# Reading a nanobody interface, substitution by substitution

The target is a phosphotyrosine protein phosphatase I domain-containing protein from a Candidatus Uhrbacteria bacterium: MGMKILTMCAFGKNRSRYLAEYLEKKGYDTDFAGVCQDHDEVQEKIDVADVIIAVHPDIKEQLQLWYDVKQKMIIGLNVEDRPEVVLPEGKTLDGEAWGDFQEKEVYPKLIKDIEERLK

The starting binder is a nanobody (VHH): QVQLVESGGGLVQPGGSLRLSCVDSRSLISDAVVNWYRQAPGKERELVAALSINGGTAYADSVKGRFTISRDNAKNTVYLQMRDLKPEDTAVYYCNLWVEGLSDYYPWGQGTQVTVSS

In silico complex, binder last:
């Protein structure tokens, strides 16, 4: 009887997808979504999940606003992906630099945070 | 540099109405999830209304049925129509955008004060 984990970020393209793929490689039954994606599709994923991992407090707040989460366990991480919040000078990034920022700064923090929770 | 400017606040009696506006200088409103937050003295900022890219809306329980979020893409403006205002709605109100594929940070503006008092 396996626990179904749903990871969630804003748009379902970066943080939640990366985390779900990482956890799947570790043997968990996972899916991912963005709070801003199609409501009925996201609600359906929530309904079948046992645990929801929200990657940031803002995501957790939106999740609870838009969706019926009933009494599901929600684990909140605190992983920011906005370069202007994370980097000095508050600069924005685009294109390839955006991708490099995700790979170098955001995804390692996701892994670090979830590994602490799995201990 | 992107800036959101909130306006339309003021002093109103209980049961009154106000319409807040949020203007976006970069015309990104049509491609964004739009959020309205409020912060009362001594409290944390809270999300009260959101408008999806596809036109769906969601509201905090404390404001459902009384607040309506909308946007006018031609004017690059988002509105929060507030009706049947109560003293507990007293707060500074802020708008905020979430835009896919952009790393643009929208700094919190100064907000617009709503005061509901006899």
């Amino acid at each position: 009887m396996g626990m179904k984990i749903l990871t969630m970020c804003a748009f379902g393209k970066n943080r939640s997808r990366y985390l779900a793929e990482y956890l799947e490689k570790k043997g968990y039954d996972t899916d991912f979504a963005g709070v801003c994606q199609d409501h009925d599709e996201v609600q359906e994923k929530i309904d079948v999940a046992d645990v929801i991992i929200a990657v940031h407090p803002d995501i957790k707040e939106q999740l609870q606003l838009w969706y019926d989460v009933k009494q599901k366990m929600i684990i909140g991480l605190n992983v920011e992906d906005r370069p202007e919040v994370v980097l000095p000078e508050g600069k924005t990034l685009d294109g390839e630099a955006w991708g490099d920022f995700q790979e170098k700064e955001v995804y390692p923090k996701l892994i670090k945070d979830i590994e602490e929770r799995l201990k | 540099q992107v800036q959101l400017v909130e306006s339309g606040g003021g002093l109103v009696q209980p049961g009154g109405s106000l319409r807040l506006s949020c203007v976006d200088s970069r015309s990104l409103i049509s491609d964004a999830v739009v959020n309205w937050y409020r912060q009362a003295p001594g409290k944390e900022r809270e999300l009260v209304a959101a408008l999806s890219i596809n036109g769906g809306t969601a509201y905090a329980d404390s404001v459902k049925g009384r607040f309506t979020i909308s946007r006018d893409n031609a004017k690059n403006t988002v509105y929060l129509q507030m009706r049947d205002l109560k003293p507990e709605d007293t707060a500074v109100y802020y708008c905020n955008l979430w835009v896919e594929g952009l790393s643009d940070y929208y700094p919190w503006g100064q907000g617009t004060q709503v005061t509901v008092s006899s």

All structures and binding outcomes here are computed, not measured. Numbering runs sequentially along each chain, without an antibody numbering scheme.

The site combines helices and loops. At the start, the binder's CDR1, CDR2 and framework L47 meet target C36 and the helix bearing E61, Q62, L65 and W66. CDR3 reaches target F11, K13, P83 and their neighbours. Both chains have a W98.

Substitutions always refer to the binder. Each mutant is compared with the parent sequence, the best design up to that point.

## A50K+G56R+S103D

How does A50K+G56R+S103D affect affinity?

Result: Predicted affinity decreases. In CDR2, K50 adds hydrogen bonds to target Q62 and the V35 backbone, and R56 forms a salt bridge with target D40. However, the pose shifts and binder S52 leaves target W66. In CDR3, D103 loses serine's hydrogen bond to the target L93 backbone. The new polar contacts apparently do not repay these losses.

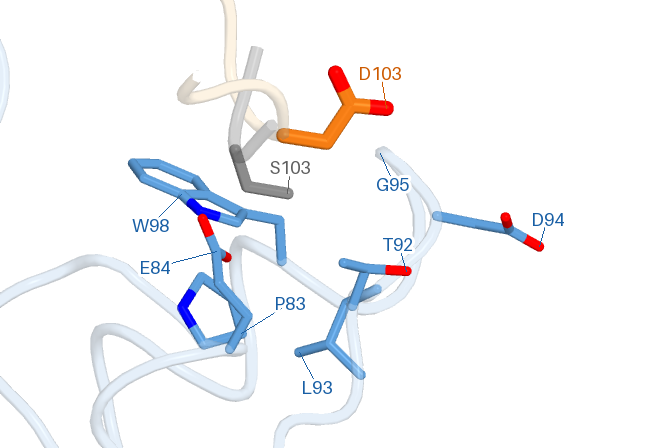
S103D near target P83, L93 and W98, with the old side chain gray, the new one orange and target residues blue. Throughout, dashed lines are the polar contacts of just the one model drawn; a bond that most other predictions lack is treated as absent in the text.

## N35T+E100F+S103E

Is N35T+E100F+S103E bad news for binding?

Result: Yes, predicted binding suffers greatly, and no reliable pose emerges. In the parent sequence, CDR1's N35 hydrogen-bonds to target Q62, CDR3's E100 pairs with target K13, and S103 bonds to the target L93 backbone. Phenylalanine cannot make a salt bridge, but any of these substitutions could be responsible.

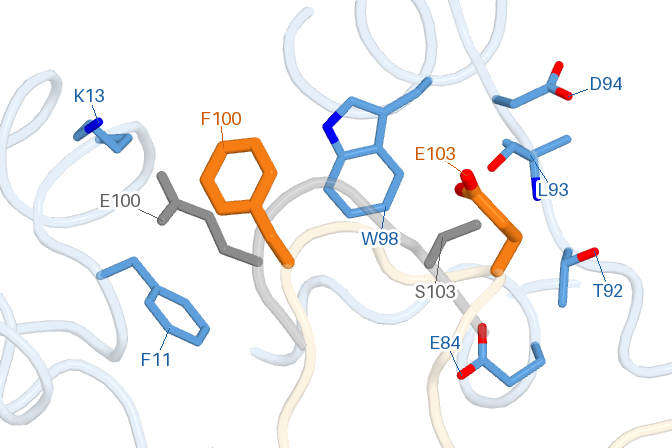
S103E+E100F laid onto the earlier pose, near target F11, K13, L93 and W98.

## N35H+Y105I

What does N35H+Y105I do to the interaction?

Result: It is predicted to loosen sharply, leaving the pose uncertain. Histidine puts a ring in place of the amide that bonds to target Q62, while isoleucine replaces a CDR3 tyrosine lying against target E84. Their effects cannot be separated.

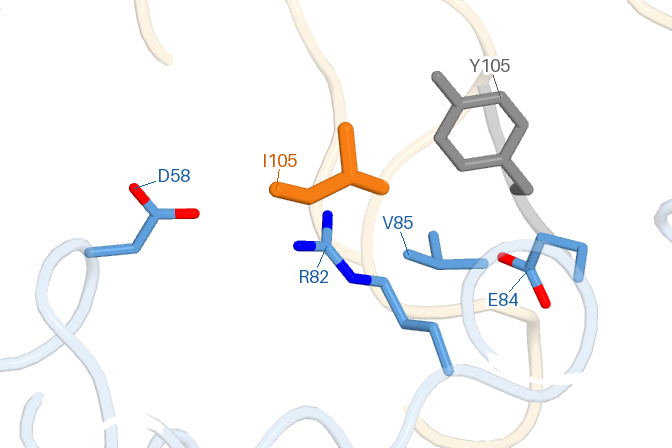
Y105I laid onto the earlier pose, near target R82, E84 and V85.

## V33I+N35F+S103T

What is the binding outcome of V33I+N35F+S103T?

Result: A large predicted reduction, without a dependable pose. V33I enlarges the CDR1 side chain touching target C36, and S103T keeps a hydroxyl. N35F is the most drastic and a plausible culprit, since phenylalanine cannot supply the hydrogen bond to target Q62.

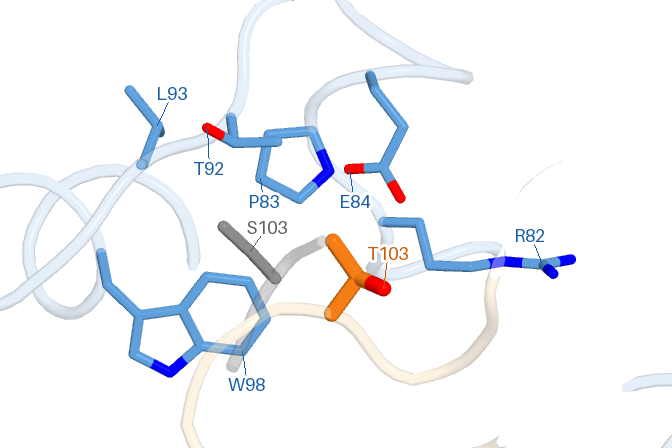
S103T laid onto the earlier pose, near target P83, L93 and W98.

## N35L+S103A+D104F

What is the net effect of N35L+S103A+D104F?

Result: A heavy loss in predicted binding, with no convincing placement. Leucine is about asparagine's size but cannot bond to target Q62, and alanine lacks serine's hydroxyl. Binder D104 only grazes target E84 and T92 in this parent sequence, so the lost hydrogen-bonding groups are the more obvious suspects.

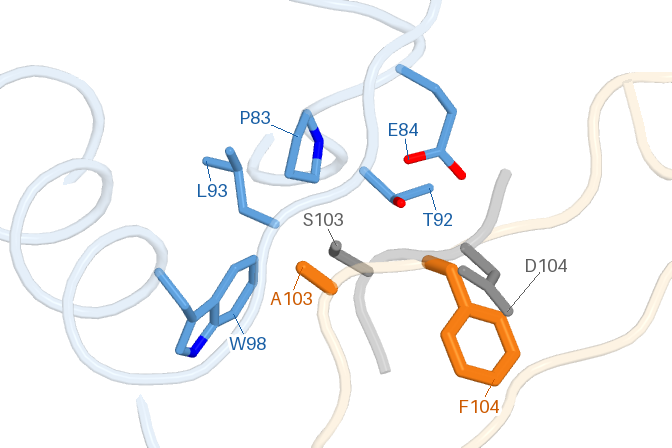
S103A+D104F near target P83, E84, T92 and L93.

## A58Y

Does A58Y damage binding?

Result: It does; predicted binding suffers severely, and the model finds no trustworthy pose. This CDR2 alanine rests against target L65 and W66. The snug hydrophobic contact probably leaves no room for a tyrosine ring.

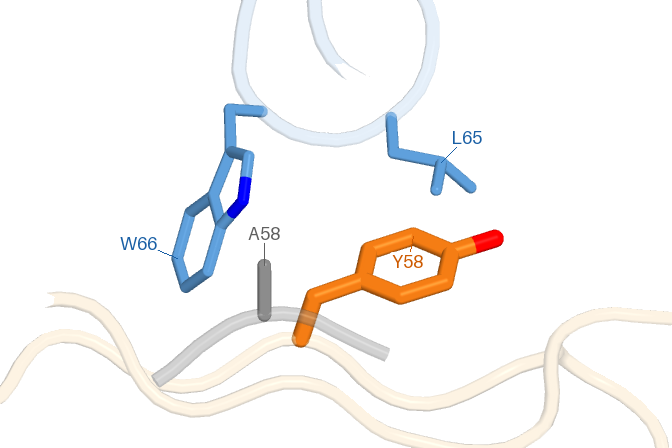
A58Y beside target L65 and W66.

## V34M+I53R

How does V34M+I53R affect affinity?

Result: Predicted affinity increases, and this mutant becomes the parent sequence. Neither original residue touches the target consistently, nor does M34 in CDR1. R53 in CDR2 now reaches target F11. Arginine's long chain and flat, charged tip suit an aromatic neighbour, although M34 may also contribute indirectly.

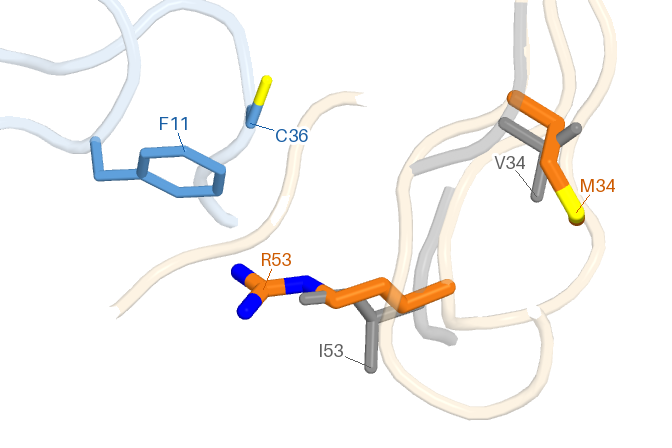
I53R+V34M with target F11 and C36.

## N35Q

Is N35Q bad news for binding?

Result: Yes, predicted binding falls steeply and the pose becomes unreliable. Glutamine keeps the amide and adds just one methylene. This isolated substitution suggests that the bond to target Q62 needs asparagine's exact reach, consistent with all the earlier position 35 mutants.

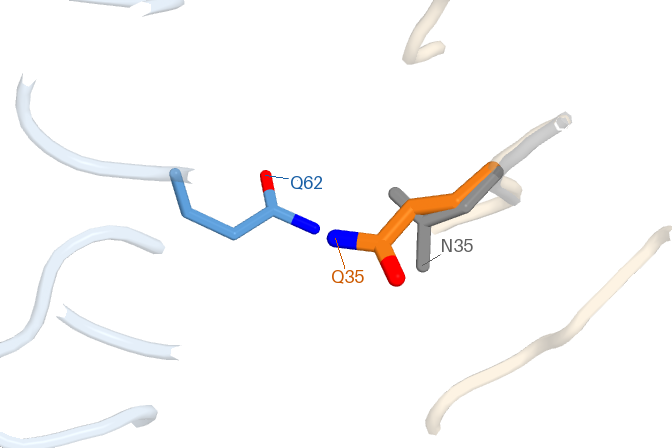
N35Q laid onto the earlier pose, beside target Q62.

## G56Y

What does G56Y do to the interaction?

Result: Nothing notable; the predicted interaction holds, and the parent sequence stays. Glycine only brushes target W66, whereas tyrosine lies against both W66 and H39 of the target. This CDR2 position appears to have room for a ring, but extra contact need not bring a gain.

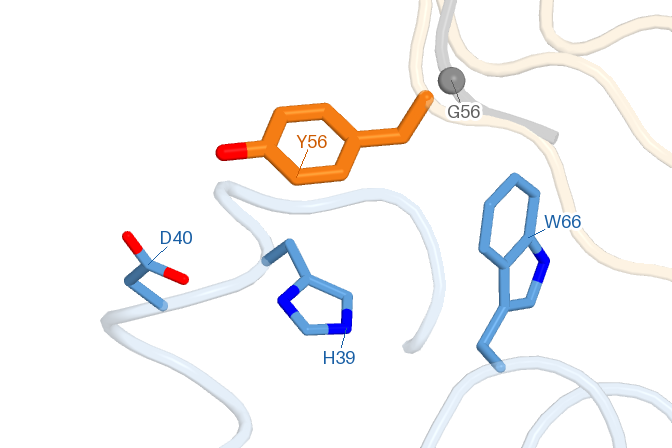
G56Y near target H39, D40 and W66.

## L102D

What is the binding outcome of L102D?

Result: A predicted improvement, which is carried forward. Leucine in CDR3 rests on target D94, while aspartate only skims target G95 and W98. The gains appear nearby: binder E100 packs against target K13, the G101 backbone bonds to that lysine, and S103 recovers its bond to the target L93 backbone. A small polar residue may let the loop settle better.

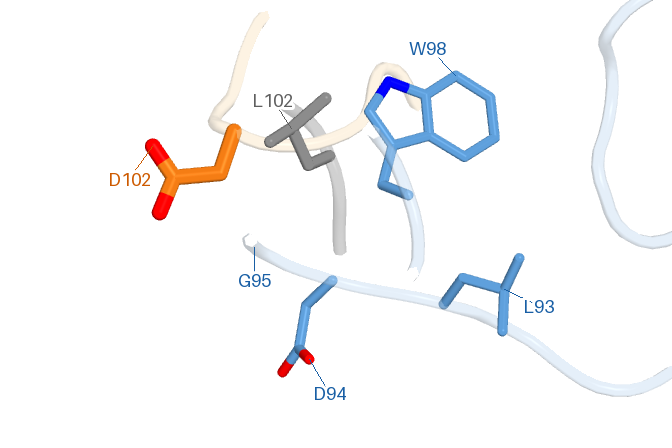
L102D near target L93, D94, G95 and W98.

## W98L+E100T

What is the net effect of W98L+E100T?

Result: A large loss in predicted binding, with no credible pose. Binder W98 in CDR3 spans target A10, C36, D58, I59 and Q62, a surface leucine is probably too small to cover. Threonine also gives up the salt bridge to target K13, so either substitution could matter.

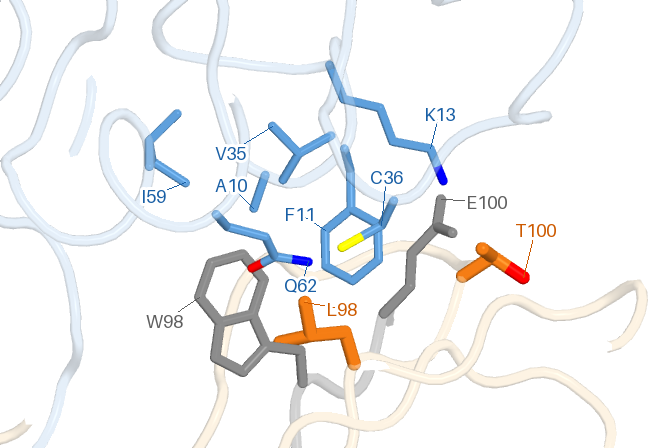
W98L+E100T near target A10, F11, K13, C36, I59 and Q62.

## D31I

Does D31I damage binding?

Result: It does; predicted binding declines. Neither residue at this CDR1 position makes lasting target contact, yet CDR3 loses the G101 hydrogen bond and D104 salt bridge to target K13, along with Y106's packing on target F11. The effect seems indirect, and the contacts do not reveal its route.

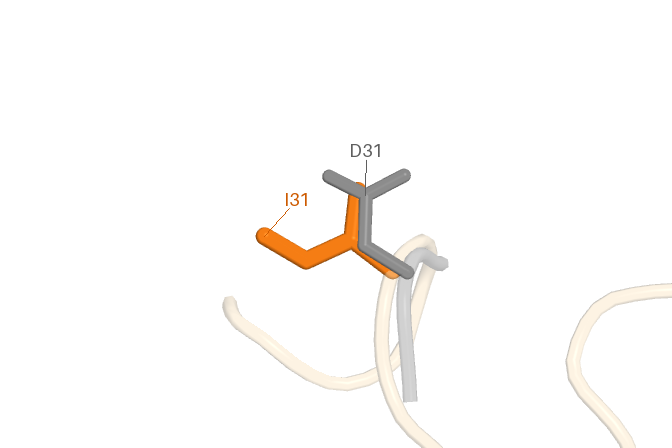
D31I, with no target residue close enough to draw.

## E100Y+D104F

How does E100Y+D104F affect affinity?

Result: Predicted affinity decreases sharply. Both acids form salt bridges with target K13 in the parent sequence, and neither ring can do so. Y100 still touches target F11, while F104 moves to target P83. Binder R53 loses its hold on target F11 and C36, and G101 releases target K13. Aromatic packing seems a poor trade for this charge pairing.

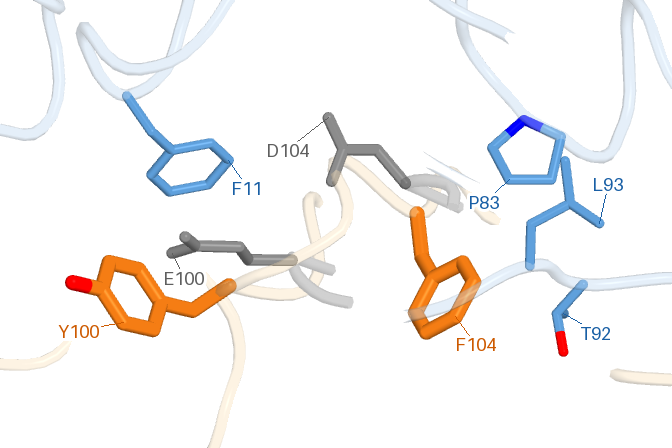
D104F+E100Y near target F11, P83, T92 and L93, with the old binder laid onto the new pose.

## A50Y+Y59H

Is A50Y+Y59H bad news for binding?

Result: Yes, predicted binding suffers. In CDR2, Y50 keeps alanine's contact with target W66 and adds target V35 and Q62. Position 59 has only marginal contact with target L65, before and after. Lost contacts do not explain the decline, though bulk at position 50 may crowd the interface, as it might with A50K.

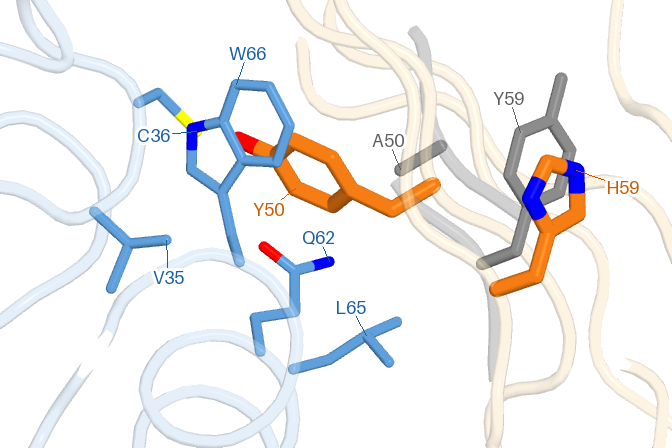
A50Y+Y59H near target V35, Q62, L65 and W66.

## W98R+D104W

What does W98R+D104W do to the interaction?

Result: It is predicted to loosen greatly, and no firm pose remains. Arginine puts a charge where the binder's tryptophan packs against target A10, C36 and I59, while D104W removes an acidic partner of target K13. Either could be costly.

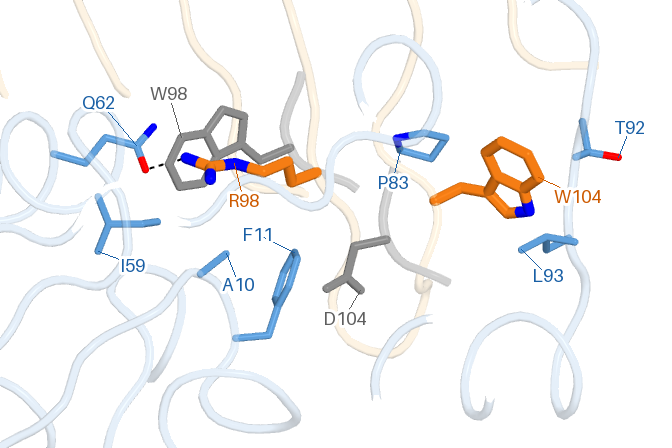
W98R+D104W near target A10, F11, I59, Q62 and P83.

## I29V+G56Y+S103P

What is the binding outcome of I29V+G56Y+S103P?

Result: A predicted improvement, and this mutant is kept. Proline gives up serine's bond to the target L93 backbone but nestles against target P83, D94 and W98. Binder D102 gains a hydrogen bond to the target G95 backbone, though E100 loses some packing on target K13. Position 29 in CDR1 remains without steady contact, and Y56 only grazes target D40 and W66. Proline may both fit and stiffen CDR3, but its share is not isolated.

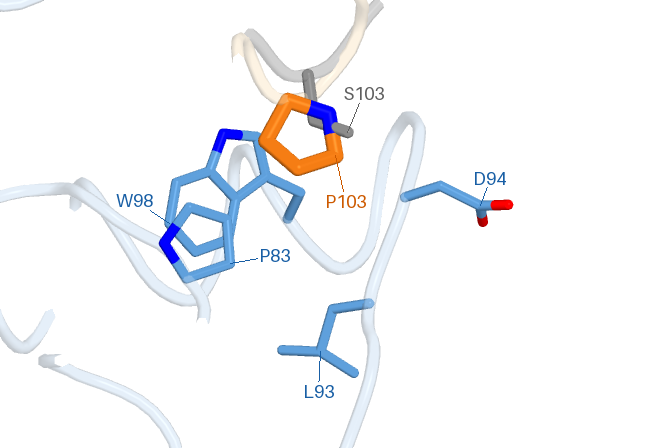
S103P near target P83, L93, D94 and W98.

## What this target wants

The best design carries I29V+V34M+I53R+G56Y+L102D+S103P and is predicted to bind far better than the start, with a confidently modelled interface: QVQLVESGGGLVQPGGSLRLSCVDSRSLVSDAVMNWYRQAPGKERELVAALSRNGYTAYADSVKGRFTISRDNAKNTVYLQMRDLKPEDTAVYYCNLWVEGDPDYYPWGQGTQVTVSS

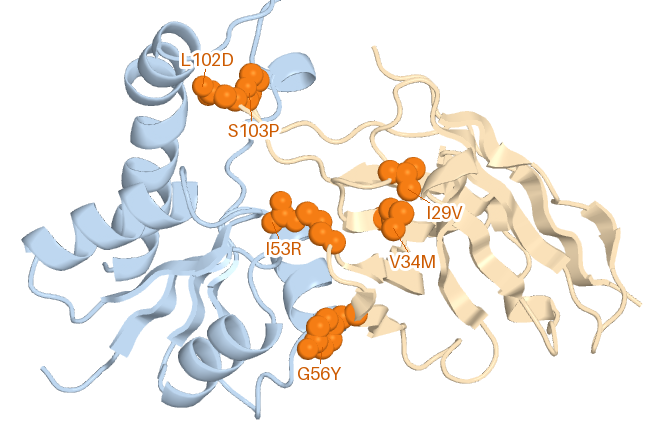
The final complex, with the target pale blue, the binder pale orange and side chains differing from the start as orange spheres.

Along the target helix, the predictions favor asparagine at binder position 35, bonding to target Q62 alongside framework Y37. Binder L47 packs on the same helix. Alanine suits position 58 against target L65 and W66 and, less certainly, position 50.

In CDR3, they favor the broad ring of W98 and the acids E100 and D104 facing target K13, although these positions are tested only in combination. Binder R53 and Y106 add packing on target F11. Aspartate at 102 and, in the combination tested, proline at 103 suit the surface around target G95 and W98.

The predictions argue against even lengthening N35, placing bulk at 58, or trading the acids around target K13 for rings. They also discourage isoleucine at 31, a reminder that a residue without direct contact can still shape the interface.